A leucine on a helix of AP-3 complex subunit delta lies at the middle of this binding site, with hydrophobic neighbours and a polar rim around it. The target comes from Ecdysozoa, and the sequence shown may be a single domain. The binder is a three-helix miniprotein of 67 residues.

Target: MLGYDISWAGFNIIEVMSSSRFTCKRIGYLAASQCFHPDSELLMLTTNMIRKDLNSQNQYDAGVALSGLSCFISPDLSRDLANDIMTLMSSTKPYLRMKAVLMMYKVFLRYPEALKPAFPKLKEN

Starting binder: SERARRRARIREYRDFLLRFARENRGESEAARRLAMEIVRGLDRRLEGGMSDAENERLYRQAQAMLD

In silico complex, binder last:
């Protein structure tokens, strides 16, 4: 776990998550999964960036975003990104479909109330 | 054993990150520095021992990111 003096490191993590290079972007998501506190204000700043990666035409950007989400998903991220994850469940790429289904299952088990506006009966999954 | 398999996967993850940091090919200094911080933390845990809960948590992160 990184140090507790992480507000400066937090912006570096967000910067690296926004990298155009997949190998660097992966490091950013990894660092986020290790270092962001569930209560971090910085986690809120990541929502739009994660949404952009999930909707990217580059399947590797979308894949790494799904993998990172599996590590640091929160109630707020679940609510904000549920529709984007749901769209990926219909992706033509089997790799993305599988990751998205697993991500939705995790959201259903851990934060089912975040899905209520979209799927009132999801708990039967 | 299950614990040993998880530990081996965590080591693979650590080795991947170390390779990334060493290659320095077009990587930002921030990304390289983050990778090294993670490696340092993993080394402490691999050398100093991990609780079963921490072992599983790190294994799941390795699985998610290494596919």
């Amino acid at each position: 776990m990184l140090g507790y003096d992480i507000s400066w490191a937090g912006f570096n993590i967000i910067e690296v998550m926004s990298s155009s290079r997949f190998t660097c972007k992966r490091i950013g998501y990894l660092a986020a999964s290790q270092c962001f506190h569930p209560d971090s204000e910085l986690l809120m700043l990541t929502t739009n960036m994660i949404r952009k990666d999930l909707n990217s035409q580059n399947q590797y950007d979308a894949g790494v975003a799904l993998s990172g989400l599996s590590c640091f998903i929160s109630p707020d991220l679940s609510r904000d990104l549920a529709n984007d994850i749901m769209t990926l469940m219909s992706s033509t790429k089997p790799y993305l479909r599988m990751k998205a289904v697993l991500m939705m299952y995790k959201v259903f088990l851990r934060y089912p109330e975040a899905l209520k506006p979209a799927f009132p009966k999801l708990k039967e999954n | 054993s299950e614990r040993a398999r998880r530990r081996a996967r965590i080591r693979e993850y650590r080795d991947f990150l170390l390779r990334f940091a060493r290659e320095n090919r077009g990587e930002s200094e921030a990304a390289r520095r983050l990778a090294m911080e993670i490696v340092r933390g993993l080394d402490r845990r691999l050398e100093g021992g991990m609780s079963d809960a921490e072992n599983e948590r790190l294994y799941r992160q390795a699985q998610a990111m290494l596919d």

Structures and outcomes alike are computed, so every claim about binding is a prediction, not a measurement. At the start, all three binder helices touch that leucine, target L30. Each design is made from the best so far, the incumbent, and compared with it.

Q: Do L to S at position 34 and Q to S at position 61 together do anything to binding?

A: Yes, they are predicted to weaken it. Binder L34 rests on target I13, V16 and A31, while binder Q61 hydrogen-bonds to target Q34 and the S33 backbone. The variant has no reliable pose. Serine may be too short for either job, but the edits cannot be judged separately.

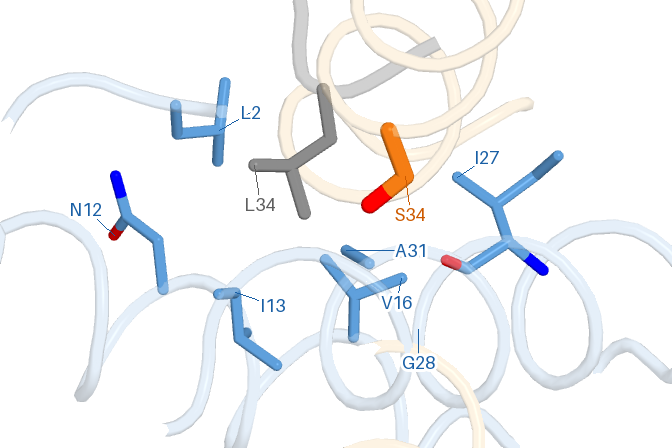
L to S at position 34 near target I13, V16 and A31, with the variant laid onto the earlier pose, the old side chain gray, the new one orange and target residues blue. Dashes in these pictures mark polar contacts in a single prediction; only those that persist from model to model count as bonds in the text.

Q: What does F to I at position 16 do to affinity for the target?

A: It lowers the predicted affinity. Binder F16, in the first helix, lies against target R26, and with isoleucine the model cannot place the binder confidently. A flat ring probably suits the long arginine side chain better than a shorter, branched group does.

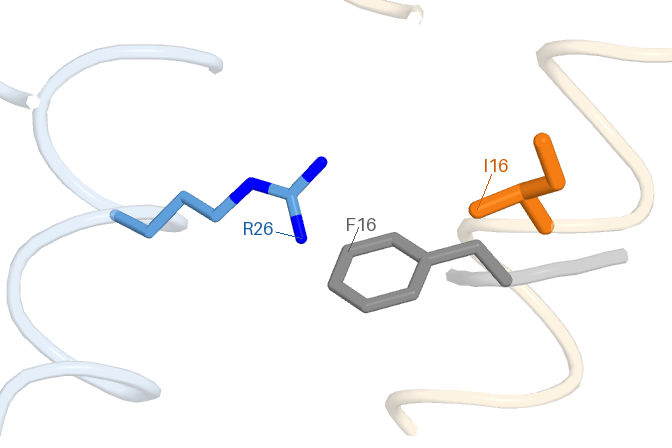
F to I at position 16, beside target R26.

Q: Suppose F to Y at position 20 were introduced. What would happen to binding?

A: Little change is predicted, and the incumbent stays. Binder F20 touches target T23, C24 and I27, and tyrosine keeps T23 and I27. The shared ring seems to do the work, with no evident benefit from the hydroxyl.

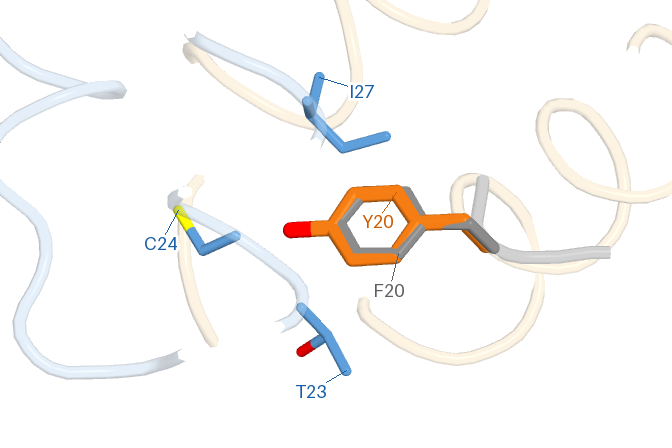
F to Y at position 20, with target T23, C24 and I27.

Q: Does binding survive E to L at position 27 intact?

A: No, it is predicted to weaken. Binder E27, in the loop after the first helix, only grazes target R21, and the leucine variant finds no dependable pose. So light a contact explains little, though the lost attraction between opposite charges may matter.

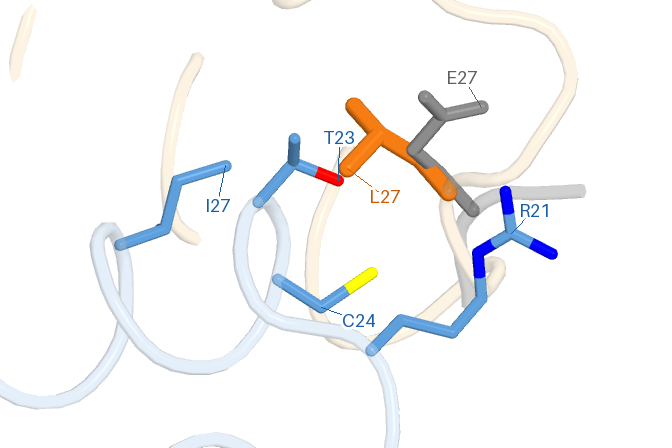
E to L at position 27, near target R21, T23, C24 and I27.

Q: Are F to W at position 20 and M to S at position 65 likely to strengthen binding?

A: No, the prediction is weaker binding, with no trustworthy pose. One edit enlarges the binder ring lying on target T23, C24 and I27. The other removes a third-helix methionine that covers target R26, L30 and S67. Crowding, lost packing or both could be responsible.

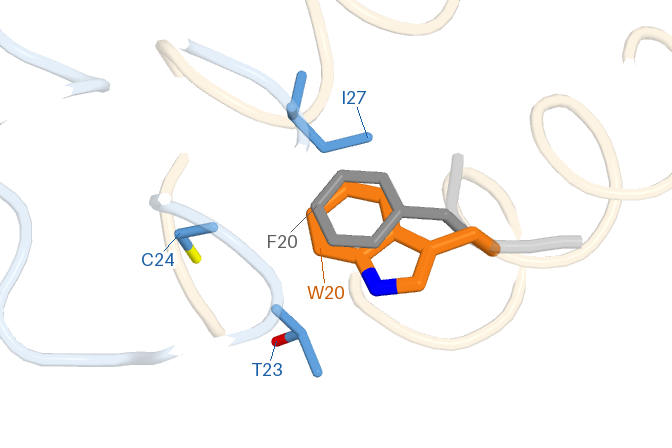
F to W at position 20, with target T23, C24 and I27.

Q: Do R to V at position 45 and D to M at position 67 affect binding?

A: Yes, they weaken it in the model, which settles on no pose. Binder R45 has no stable contact here, while the terminal D67 hydrogen-bonds to target Y95. Methionine's side chain cannot replace that bond well, but the valine may also contribute.

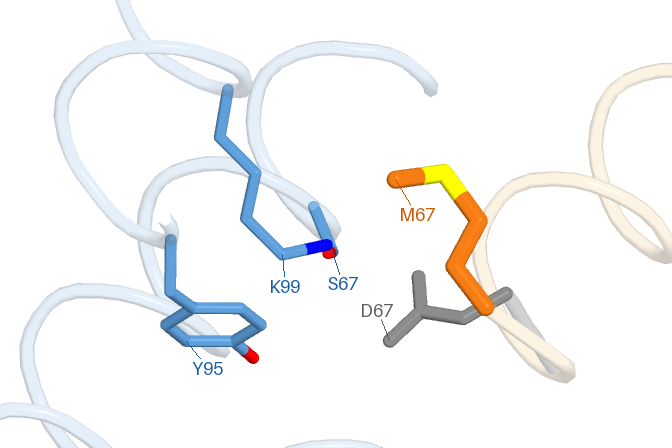
D to M at position 67, near target S67, Y95 and K99.

Q: Can you tell me what I to S at position 38 and R to N at position 45 do to affinity?

A: They are expected to lower it, and the pose becomes uncertain. Binder I38, in the second helix, covers target L30 and A31. A small polar serine plausibly leaves that greasy surface bare, though its effect cannot be separated from the loss of binder R45.

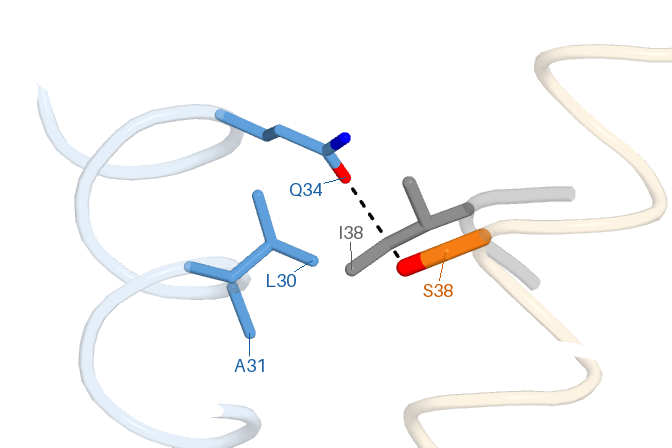
I to S at position 38, with target L30, A31 and Q34.

Q: Suppose L to W at position 17 were introduced. How would binding respond?

A: It is predicted to weaken. Binder L17 sits against target L30, and with tryptophan no convincing pose emerges. Both residues are hydrophobic, so the large, rigid indole probably lacks room.

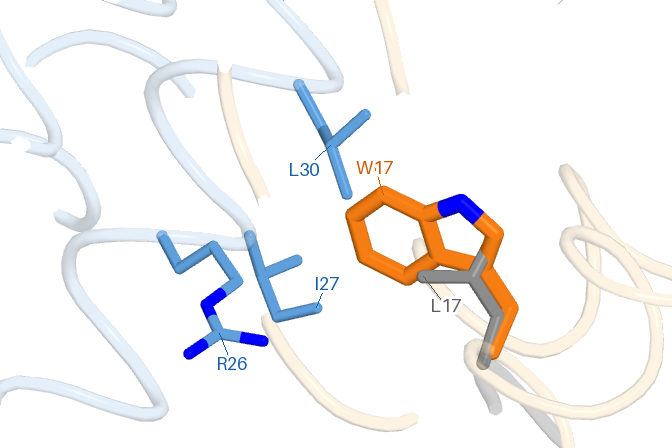
L to W at position 17 near target R26, I27 and L30, with the variant laid onto the earlier pose.

Q: Does binding survive M to F at position 65 intact?

A: Yes, and the predicted improvement is large, making this the incumbent. Binder M65 touches target R26, L30 and S67. Phenylalanine gives up R26, keeps the others and reaches Y29, V64 and G68, while binder Q61 gains packing against target Q34. The ring appears to fill a hydrophobic patch between target helices, where glycine leaves space.

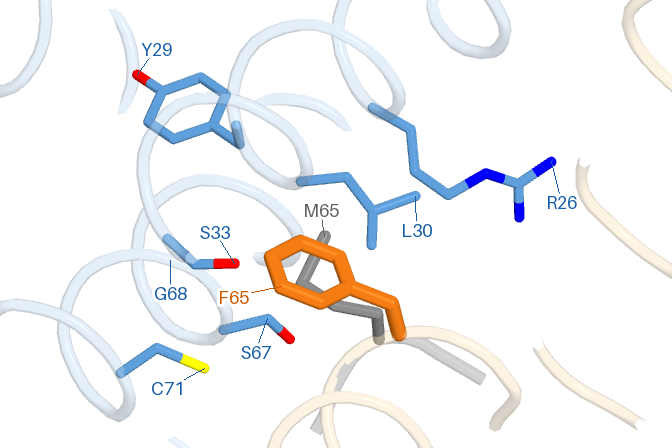
M to F at position 65, among target R26, Y29, L30, S33, S67, G68 and C71.

Q: Are L to V at position 34 and E to K at position 37 likely to strengthen binding?

A: No, predicted binding falls sharply. Binder V34 keeps target I13 and V16 but trades A31 for N12 and I27. Binder residue 37, its charge reversed, moves from target M1 to C35. Further off, binder Q61 loses target C71 and binder F65 loses target G68. The fit seems disturbed along the interface, and either edit could be the cause.

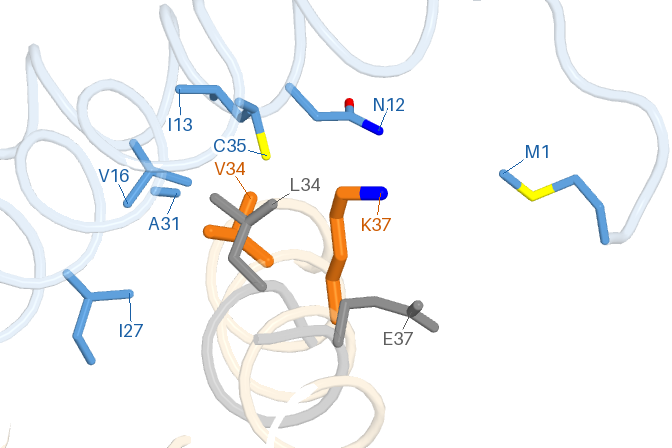
L to V at position 34 and E to K at position 37, with target M1, N12, I13, V16, I27, A31 and C35.

Q: Do A to W at position 30 and A to M at position 31 do anything to binding?

A: Yes, they are predicted to weaken it greatly, leaving no reliable pose. Early in the second helix, binder A30 just brushes target E15 and V16, while binder A31 nestles against target V16 and C24. One or both replacements may be too bulky for this close approach.

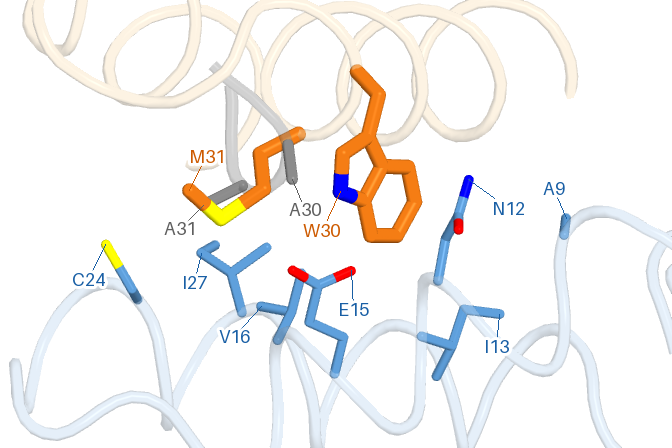
A to W at position 30 and A to M at position 31, near target N12, E15, V16 and C24.

Q: What does F to W at position 20, on its own, do to affinity?

A: It lowers the computed affinity steeply. The packing of binder F20 on target T23, C24 and I27 gives way to an uncertain pose. Since tyrosine is tolerated in the starting design, this spot seems to accept a single ring but not a fused pair.

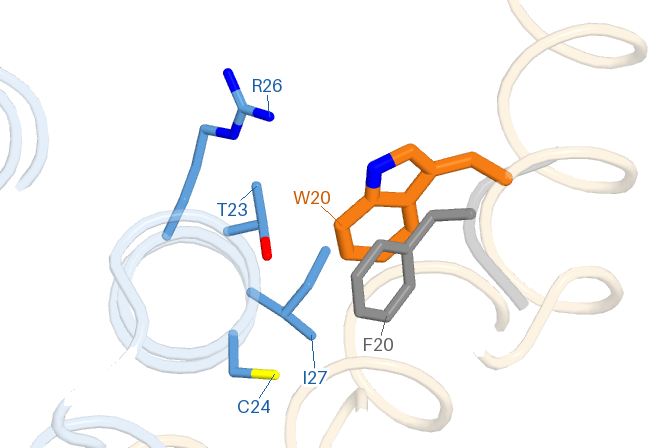
F to W at position 20 near target T23, C24, R26 and I27, with the variant laid onto the earlier pose.

Q: Suppose A to L at position 62 were introduced. What would happen to binding?

A: It is predicted to improve, and this design becomes the incumbent. Binder A62 makes no lasting contact, whereas leucine reaches target L30. Binder L66 also settles on that residue and gains a backbone hydrogen bond to target R26, and binder F65 adds target S33. Binder Y13 and Q61 lose packing on target L30 and Q34 respectively, and binder A64 loses its bond to target S67. Better burial of the central leucine probably outweighs those losses.

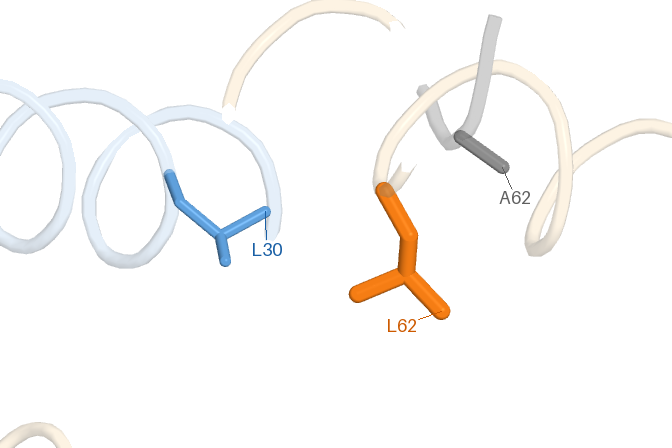
A to L at position 62, beside target L30.

Q: Does binding survive E to Q at position 37 and R to L at position 45 intact?

A: No, the model predicts a large loss. In the incumbent, binder E37 lies on target W8 and binder R45 hydrogen-bonds to target Q34. Glutamine merely skims target A9, and leucine makes no stable contact. Binder Q61 and L66 also lose their bonds to target Q34 and R26, though binder A64 regains its bond to target S67. The lost polar contacts may explain the drop, but neither edit is isolated.

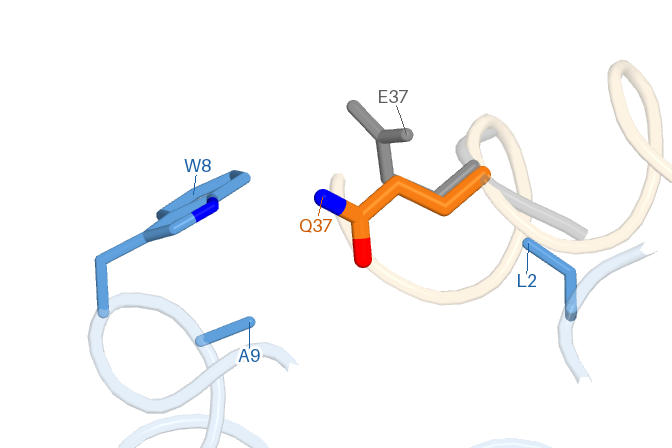
E to Q at position 37, near target L2, W8 and A9.

Q: Is F to L at position 65 likely to strengthen binding?

A: No, it is predicted to weaken it greatly. Binder F65 spans target Y29, L30, S33, V64, S67, G68 and C71. With leucine the pose shifts, and the residue has no consistent contact. In this background, the smaller side chain seems unable to hold the binder in place.

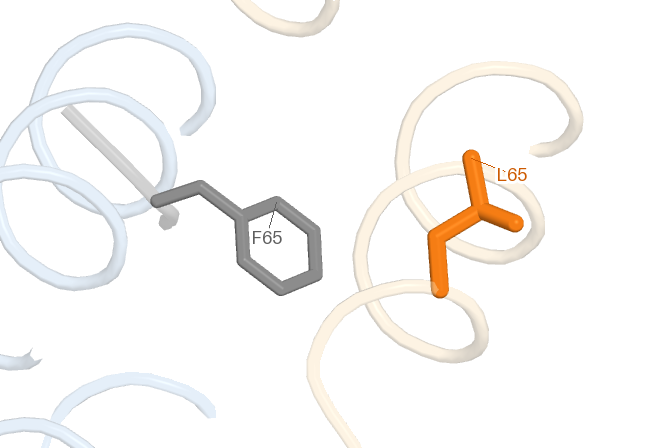
F to L at position 65, with the old binder laid onto the new pose and no target residue close enough to draw.

Q: Do A to L at position 30 and F to L at position 65 together do anything to binding?

A: Yes, they are predicted to strengthen it, and both enter the incumbent. Binder L30 lies against target N12 and E15, where alanine hardly reached the surface. Binder L65 now sits on target Y29, L30, S67, G68 and C71, with a backbone hydrogen bond to R26. Binder F16 gains target T23, and binder A64 again bonds to target S67. Only position 30 differs from the previous design, so that leucine probably steadies a pose in which binder L65 fits. Its effect alongside binder F65 is untested.

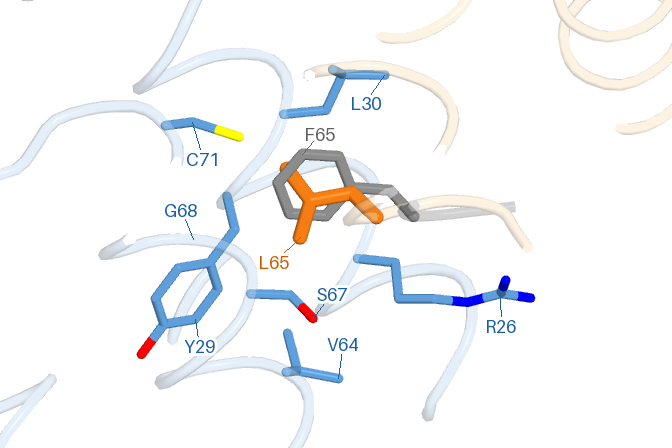
F to L at position 65, among target R26, Y29, L30, V64, S67, G68 and C71.

Q: What does I to N at position 38 do to affinity?

A: It lowers the predicted affinity, so the incumbent stays. Asparagine keeps target L30 but loses target A31. Binder L17 slides from target I27 to L30, binder F16 and A35 lose target T23 and I27, and binder Q61 gains a bond to the target S33 backbone. A polar amide probably suits this hydrophobic surface poorly, as serine may have earlier.

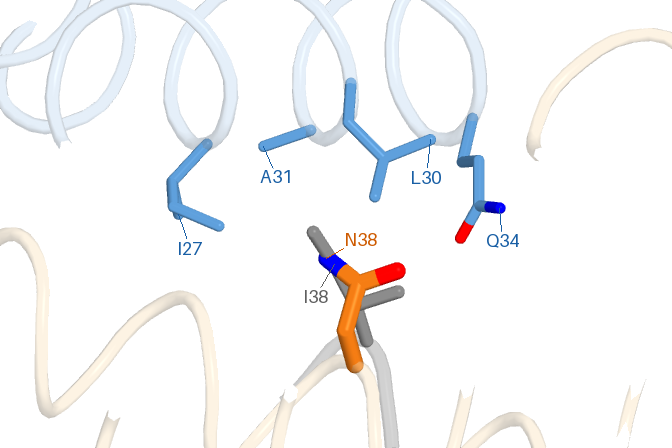
I to N at position 38, with target I27, L30, A31 and Q34.

The best design overall carries A to L at position 30, A to L at position 62 and, by way of phenylalanine, M to L at position 65. It is predicted to bind far better than the start, with a confidently modelled interface.

Final binder: SERARRRARIREYRDFLLRFARENRGESELARRLAMEIVRGLDRRLEGGMSDAENERLYRQLQALLD

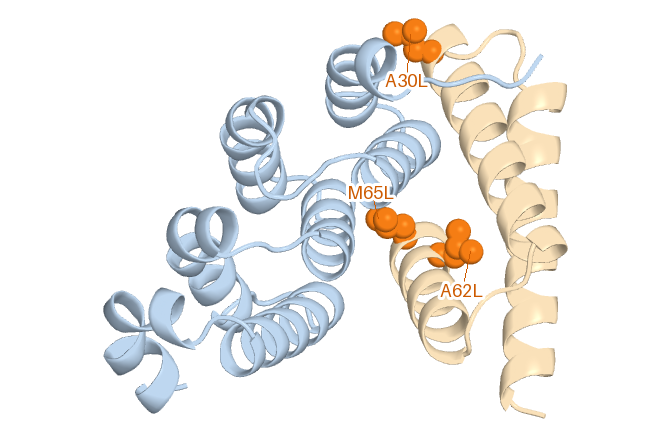
The whole final complex, with the target pale blue, the binder pale orange and side chains that differ from the start as orange spheres.

For this target, the predictions favor hydrophobic cover over its L30, supplied by binder I38, L62, L65 and L66. Binder position 65 takes phenylalanine, or leucine when position 30 is also leucine. Near target T23 and I27, the binder does best with phenylalanine at position 16, leucine at 17 and a single aromatic ring at 20. The best design also keeps binder L34 on target I13 and V16, and a small A31 against target C24. At the rim, it pairs binder E27 with target R21 in a salt bridge, and binder R45 and Q61 with target Q34 through hydrogen bonds.

The predictions argue against tryptophan at binder positions 17 and 20, isoleucine at 16, leucine at 27 and a polar residue at 38. Shrinking binder L34 or Q61, enlarging A31, or replacing E37, R45 or D67 also looks risky, although those edits appear only in pairs.